User: The target is Pathogenicity locus: MRIPGVGKSIAHDLMNIGYHSVDDLKGEDPEEMYSKLCVFQGGHVDRCVLYVFRCAVYFSENEVHDPELLKWWNWKD

The starting nanobody, numbered sequentially like the target, is: QLQLVESGGGLVQAGGSMRLSCAASRNVHFASDGWHRQAPGKQRELVAKIIGGLIDYADSVKGRFTISRDNTKNTVYLQMNSLKVEDTAVYYCAAIDLRDARRYWGQGTQVTVSS

Model: Every structure and binding effect discussed here is a computational prediction, not a measurement.

User: The nanobody's Arg103, in CDR3, has no steady target contact. Is Arg103Thr affinity-enhancing, affinity-reducing or neutral?

Model: Affinity-enhancing, by prediction, so this candidate becomes the template, the design that further swaps build on. Thr103 only grazes the target's Asn62, which hardly explains the gain.

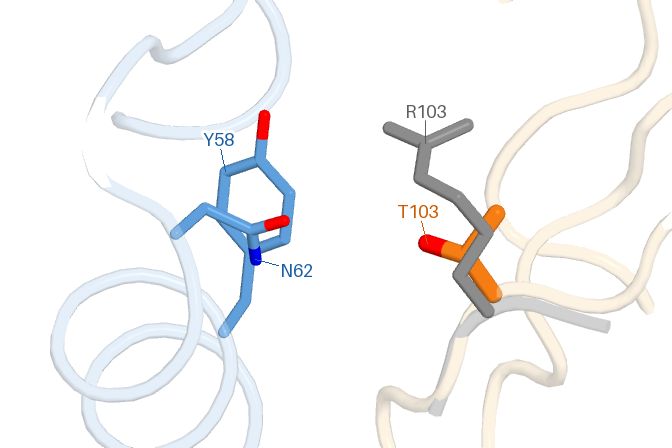
Arg103Thr, with the old side chain gray, the new one orange, and target Tyr58 and Asn62 blue. Here and below, any dashes link polar atoms that lie close in one sampled model; only those that persist from model to model count as bonds in the text.

User: Asp100 in CDR3 brushes the target's Glu28, Pro30 and Val57. Does Asp100Ile favor or disfavor binding?

Model: It favors predicted binding and joins the template. Ile100 lightly contacts target Asp29, Pro30 and Val57. Removing a negative charge beside acidic residues may be what helps.

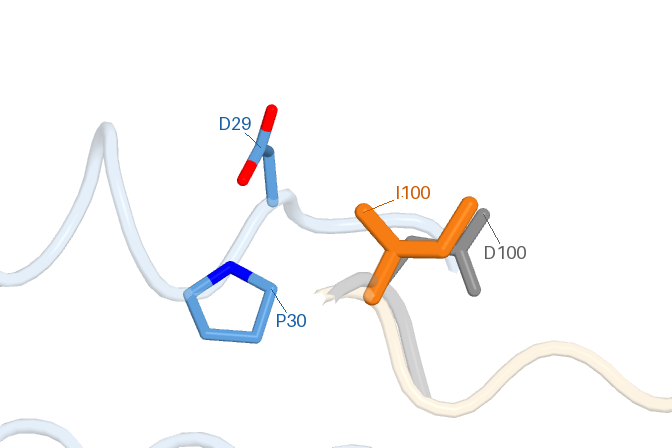
Asp100Ile with target Asp29 and Pro30.

User: Ala31 in CDR1 rests against the target's Trp75. Should Ala31Pro go into affinity maturation?

Model: No; it is predicted to undermine binding severely. Pro31 still meets Trp75, and binder Leu98 gains target Arg54, so the cost may lie in proline constraining the backbone.

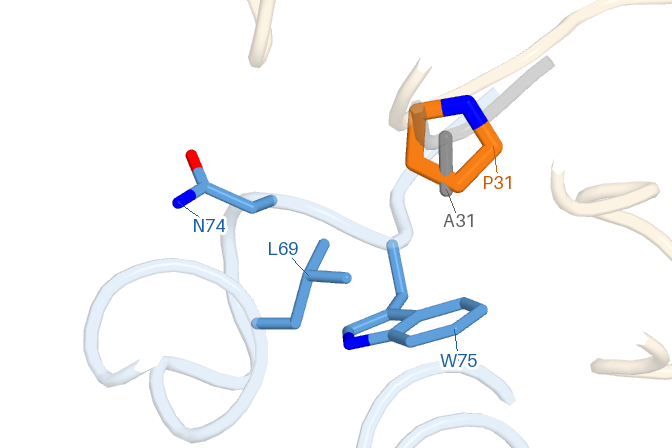
Ala31Pro with target Leu69, Asn74 and Trp75.

User: Is Ala31Leu, at that same Trp75 contact, an improvement over the template?

Model: No, it is modelled as on par, and alanine stays. Leu31 reaches target Leu69 as well as Trp75, while binder Ala101 gains target Arg54. The extra bulk apparently fits without adding much.

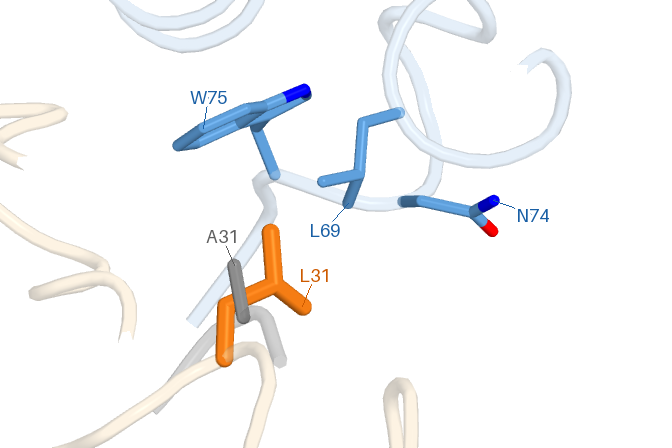
Ala31Leu with target Leu69, Asn74 and Trp75.

User: In CDR3, Leu98 lies against target Trp75 and Asp77, and Ala101 against target Val57, Tyr58 and Trp75. Does Leu98Trp with Ala101Leu make a weaker or stronger partner?

Model: Far weaker, the prediction suggests. No reliable bound arrangement emerges. Two enlarged side chains may crowd Trp75, but neither can be blamed individually.

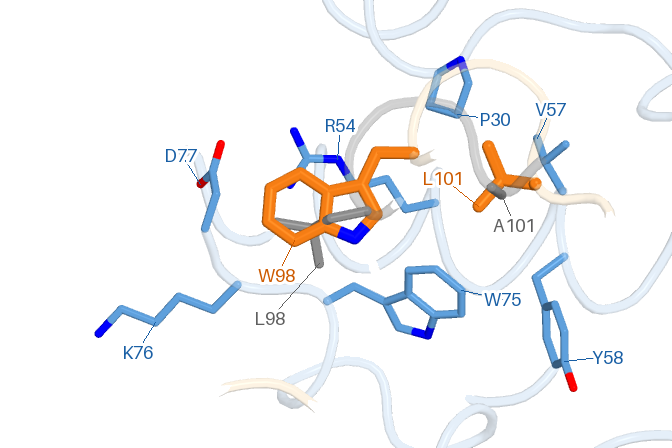
Leu98Trp and Ala101Leu with target Val57, Tyr58, Trp75 and Asp77.

User: Classify Leu98Tyr alone, replacing the leucine that meets target Trp75 and Asp77.

Model: Strongly affinity-reducing, as computed. Again the nanobody cannot be placed with confidence. An aromatic ring may be the wrong shape for the space leucine fills.

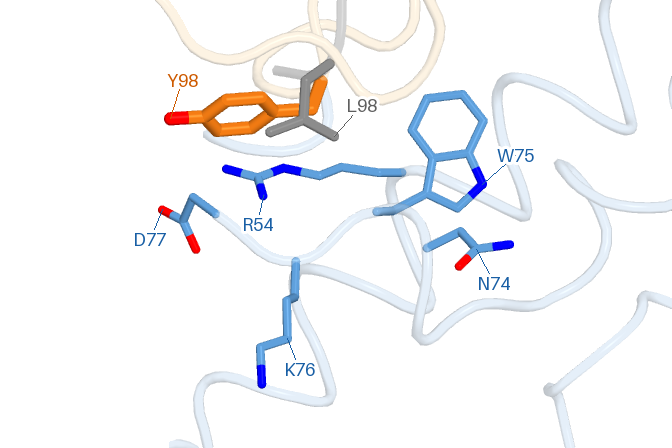
Leu98Tyr with target Trp75, Lys76 and Asp77.

User: Comment on Ala101Gly, which removes the methyl group touching target Val57, Tyr58 and Trp75.

Model: It heavily disfavors predicted binding. Gly101 only skims target Tyr58, Glu61 and Trp75, although binder Ile100 settles against target Pro30. The methyl probably fills a hydrophobic recess, and glycine may also loosen the loop.

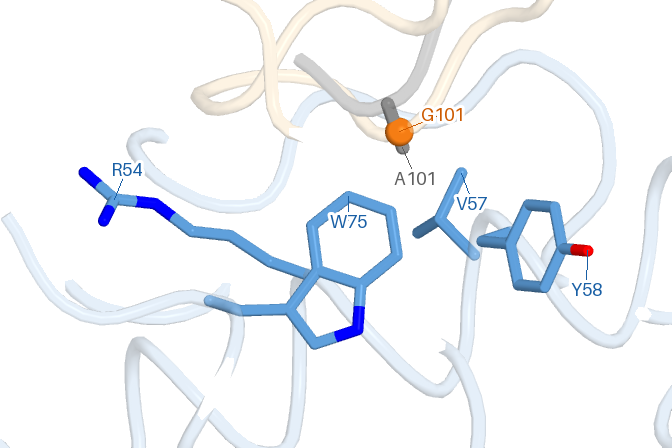
Ala101Gly with target Val57, Tyr58 and Trp75.

User: Should Leu98Pro, at the contact with target Trp75 and Asp77, be carried forward?

Model: No; modelled binding suffers badly. Pro98 keeps Trp75 but loses Asp77. Its ring probably lacks leucine's reach and may distort CDR3.

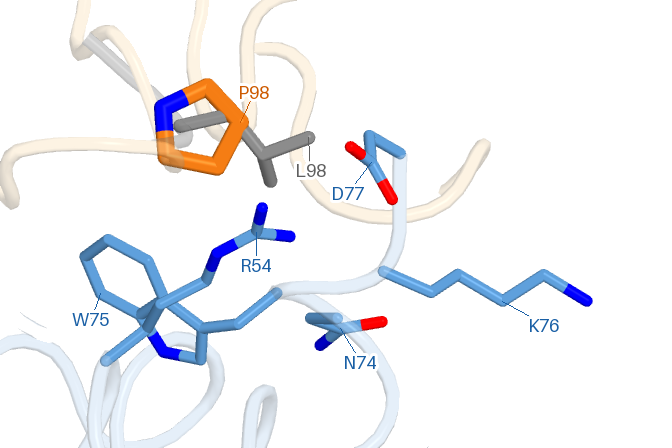
Leu98Pro with target Trp75 and Asp77.

User: Ser32 in CDR1 just reaches the target's Leu69. Is Ser32Asp an improvement?

Model: No, it is a predicted step backward. Asp32 has the same faint contact, and binder Leu98 gains target Arg54. A carboxylate is probably poorly suited to sitting beside nonpolar Leu69.

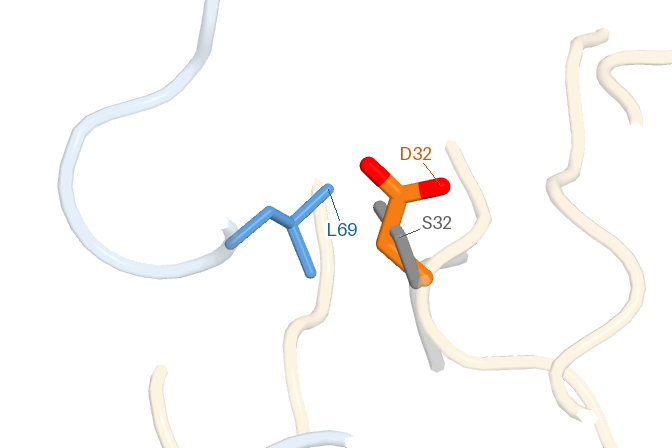
Ser32Asp with target Leu69.

User: Ile51 in CDR2 sits against target Asp66, Glu68 and Leu69, while Arg99 in CDR3 grazes target Pro30 and Arg54. Is Ile51Tyr with Arg99Ile a weaker or stronger partner?

Model: Weaker, by prediction. Tyr51 retains only Glu68. Ile99 makes a backbone hydrogen bond to Arg54 and meets target Asp77, while binder Ala101 and Arg102 gain target Arg54 and Gly27, respectively. The losses at 51 may outweigh these additions, though the swaps are not separated.

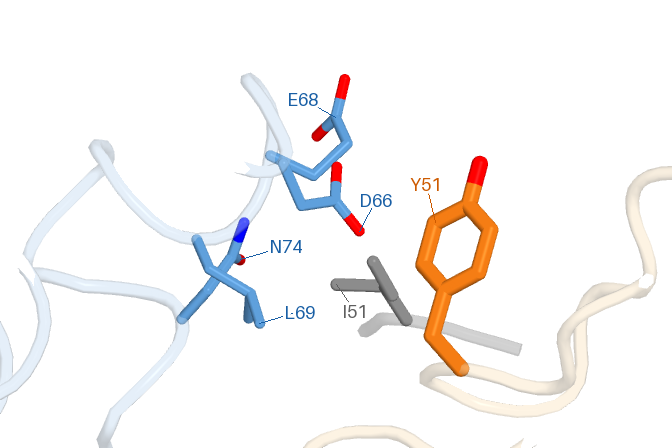
Ile51Tyr with target Asp66, Glu68, Leu69 and Asn74.

User: Ile96 in CDR3 presses on the target's Tyr58 and Trp75. How would you classify Ile96Glu?

Model: Affinity-reducing, as modelled. Glu96 keeps both contacts and adds target Leu69. Binder Thr103 hydrogen-bonds to target Asn62, but binder Ile51 loses target Asp66. Burying a charge among hydrophobic side chains probably costs more than the new contacts return.

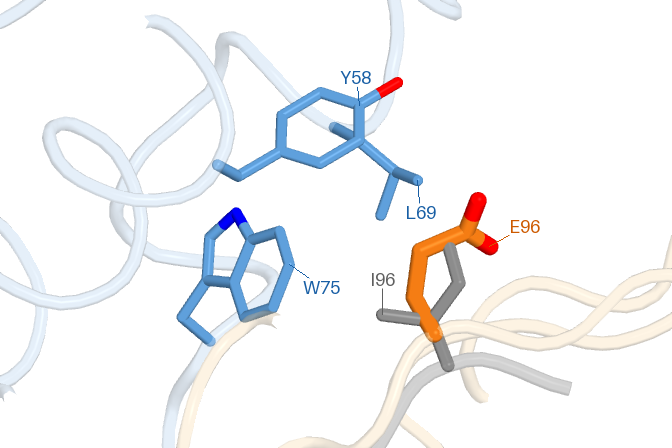
Ile96Glu with target Tyr58, Leu69 and Trp75.

User: Binder Ser32 brushes target Leu69, and binder Ile100 brushes target Asp29, Pro30 and Val57. Does Ser32Tyr with Ile100Thr favor or disfavor binding?

Model: The pair favors computed binding, and both swaps enter the template. Tyr32 rests fully against Leu69, Thr100 grazes Pro30 and Val57, and binder Ile51 gains target Asn74. Better coverage of Leu69 is a plausible reason, though this candidate cannot divide the credit.

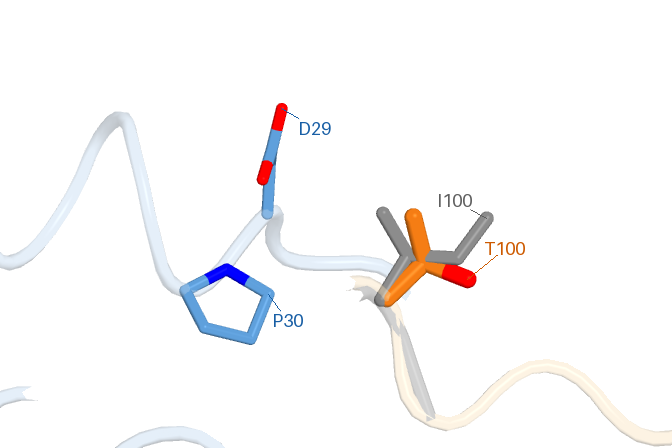
Ile100Thr with target Asp29 and Pro30.

User: In CDR3, Asp97 skims target Trp75, while Leu98 lies against it and target Asp77. Should Asp97Phe with Leu98Gln go into affinity maturation?

Model: No; the pair is expected to undermine binding. Phe97 still only skims Trp75. Gln98 keeps Trp75 and hydrogen-bonds to the backbone of target Lys76, but loses Asp77. That bond may not repay the loss of leucine, or Phe97 may carry its own cost.

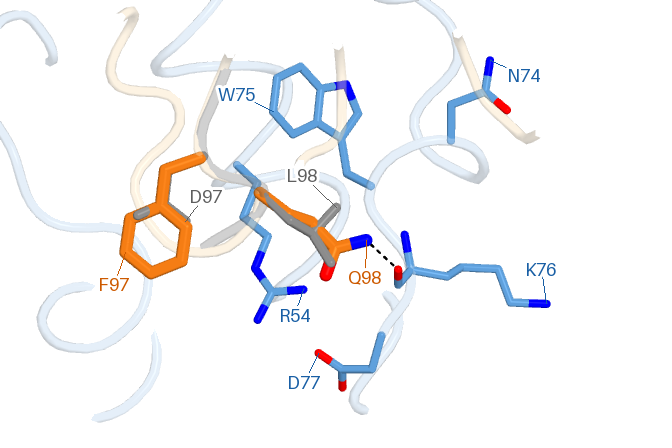
Asp97Phe and Leu98Gln with target Trp75, Lys76 and Asp77.

User: Does Ala101Val, facing target Val57, Tyr58 and Trp75, improve on the template?

Model: No, predicted binding is on par, so alanine remains. Val101 keeps those contacts and adds target Arg54, while binder His29 meets target Asp77. The recess seems to accept a slightly larger side chain without rewarding it.

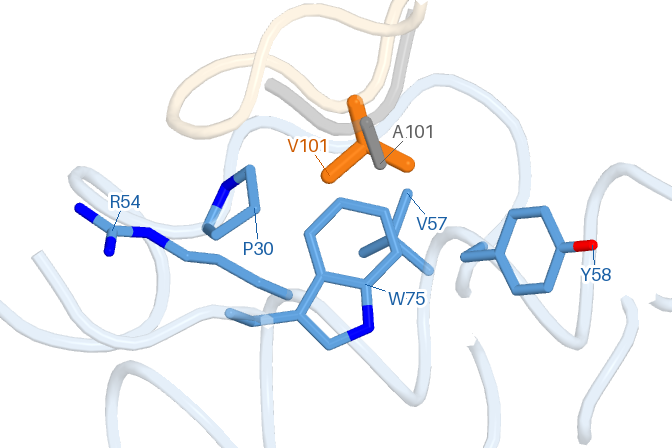
Ala101Val with target Arg54, Val57, Tyr58 and Trp75.

User: Binder Ile51 now contacts target Asp66, Glu68, Leu69 and Asn74, and binder Ile96 contacts target Tyr58 and Trp75. Is Ile51Lys with Ile96Met weaker or stronger?

Model: Much weaker, it appears from the prediction. Lys51 forms a salt bridge with Asp66 and keeps Glu68 and Leu69, but loses Asn74. Met96 adds Leu69, and binder His29 gains target Asp77. Binder Lys49, the template's salt-bridge partner for Asp66, loses its packing there, so the lysines may compete. Methionine could also contribute.

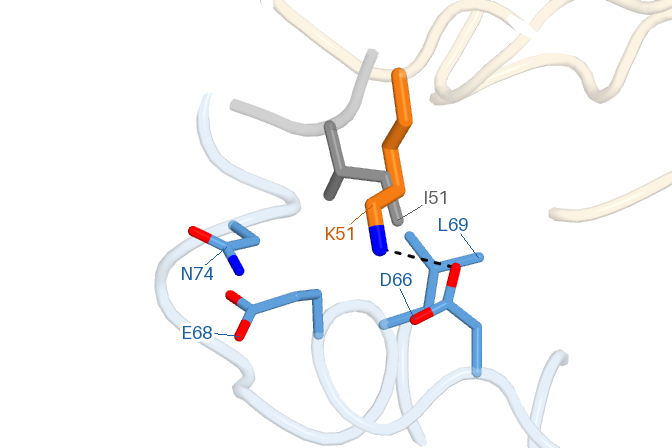
Ile51Lys with target Asp66, Glu68, Leu69 and Asn74.

User: Classify Ile51Trp, on that same patch, combined with Asp97Trp, at the light contact with target Trp75.

Model: Sharply affinity-reducing, by prediction. Trp51 holds only target Glu68, Trp97 remains marginal, and binder Ala101 gains target Arg54. As with tyrosine, a large ring at 51 seems to fit poorly, though both cases involve a second swap.

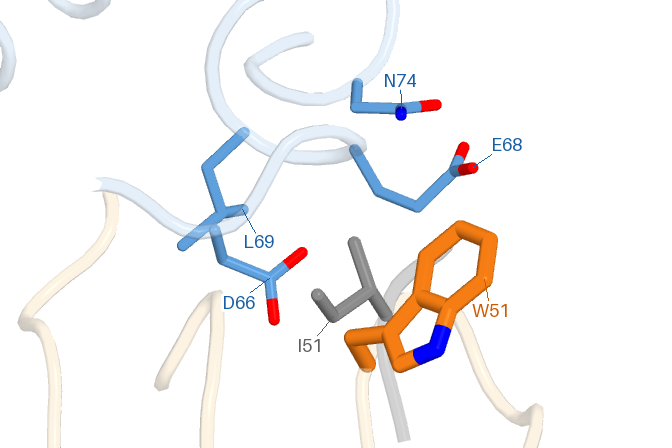
Ile51Trp with target Asp66, Glu68, Leu69 and Asn74.

User: Does Leu98Phe, where leucine meets target Trp75 and Asp77, favor or disfavor binding?

Model: It strongly disfavors modelled binding. Phe98 keeps both and adds target Lys76, so the contacts do not explain the drop. Leucine's branched shape may matter more than hydrophobicity alone.

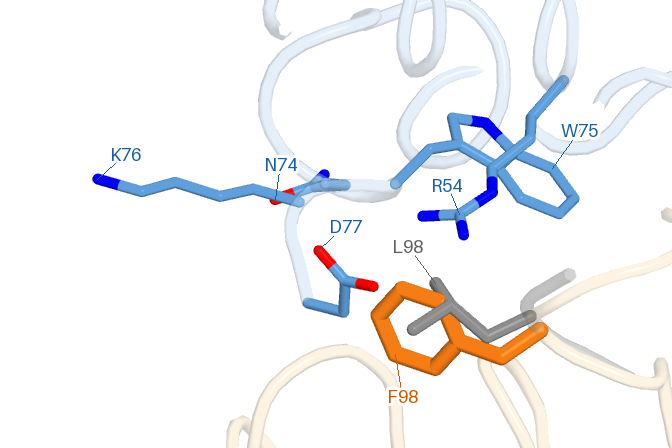
Leu98Phe with target Trp75, Lys76 and Asp77.

User: Binder Ala31 still rests on target Trp75. Should Ala31Pro go forward now that its neighbor is Tyr32?

Model: No; predicted binding again falls steeply. Pro31 keeps Trp75, while binder Leu98 and Arg99 gain target Arg54 and Glu31, respectively. The same result on two templates suggests that proline does not suit this backbone.

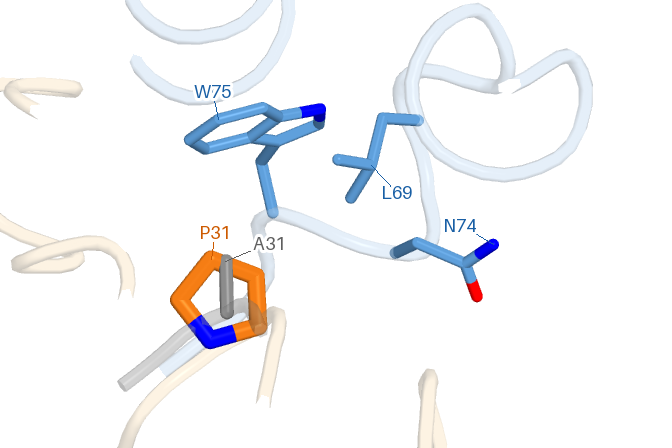
Ala31Pro with target Leu69, Asn74 and Trp75.

User: Binder Tyr32 lies against target Leu69. Is Tyr32Leu an improvement?

Model: No, it is a computed step backward. Leu32 also contacts Leu69, but tyrosine's broad ring may cover it better. As a single swap, this supports a contribution from Tyr32 itself.

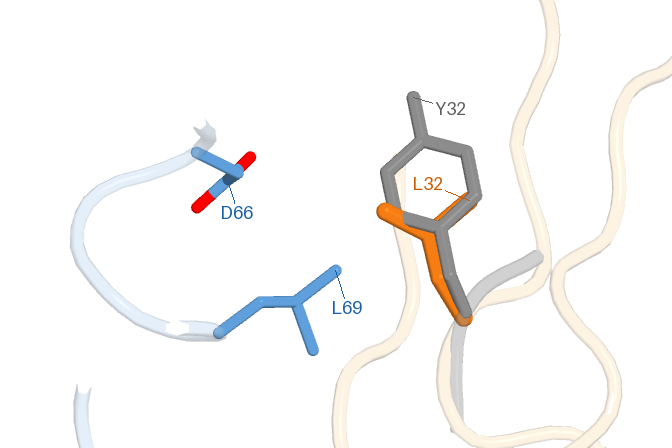
Tyr32Leu with target Asp66 and Leu69.

User: Which candidate is best overall?

Model: The template carrying Ser32Tyr, Asp100Thr (by way of isoleucine) and Arg103Thr. It is predicted to bind far better than the start, with a confidently modelled interface.

Its sequence is: QLQLVESGGGLVQAGGSMRLSCAASRNVHFAYDGWHRQAPGKQRELVAKIIGGLIDYADSVKGRFTISRDNTKNTVYLQMNSLKVEDTAVYYCAAIDLRTARTYWGQGTQVTVSS

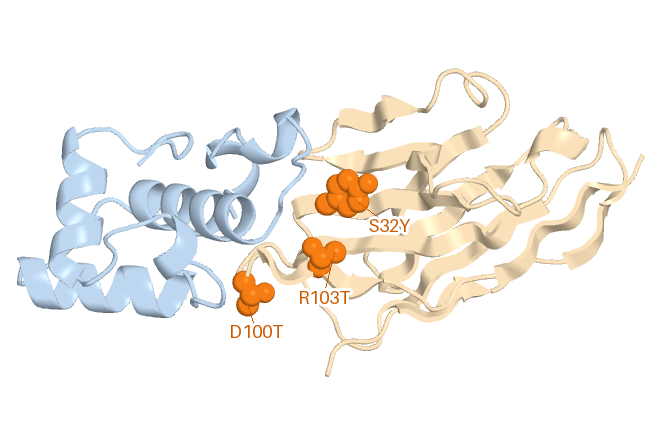
The whole final complex, with the target pale blue, the binder pale orange and the side chains that differ from the start as orange spheres.

User: What does this target want from a binder?

Model: The predictions favor closely fitted nonpolar side chains around the target's Trp75, supplied by binder Ala31, Ile96, Leu98 and Ala101, with Ile96 and Ala101 also covering target Tyr58. Position 31 tolerates leucine and 101 tolerates valine, but no candidate replacing Leu98 matches the template.

Around the target's Leu69, they favor binder Tyr32 and Ile51. Salt bridges complete the modelled interface, from binder Lys49 to target Asp66 and from binder Arg102 to target Glu61, though no swap tests them. At the binder's peripheral positions 100 and 103, uncharged residues are preferred to the starting charged ones.

The predictions argue against proline at 31 or 98, aromatics at 98, glycine at 101 and acidic residues at 32 or 96. Aromatics or lysine at 51 also look unfavorable, on the evidence of paired swaps only. Suitable shape and polarity appear to count for more than added contacts.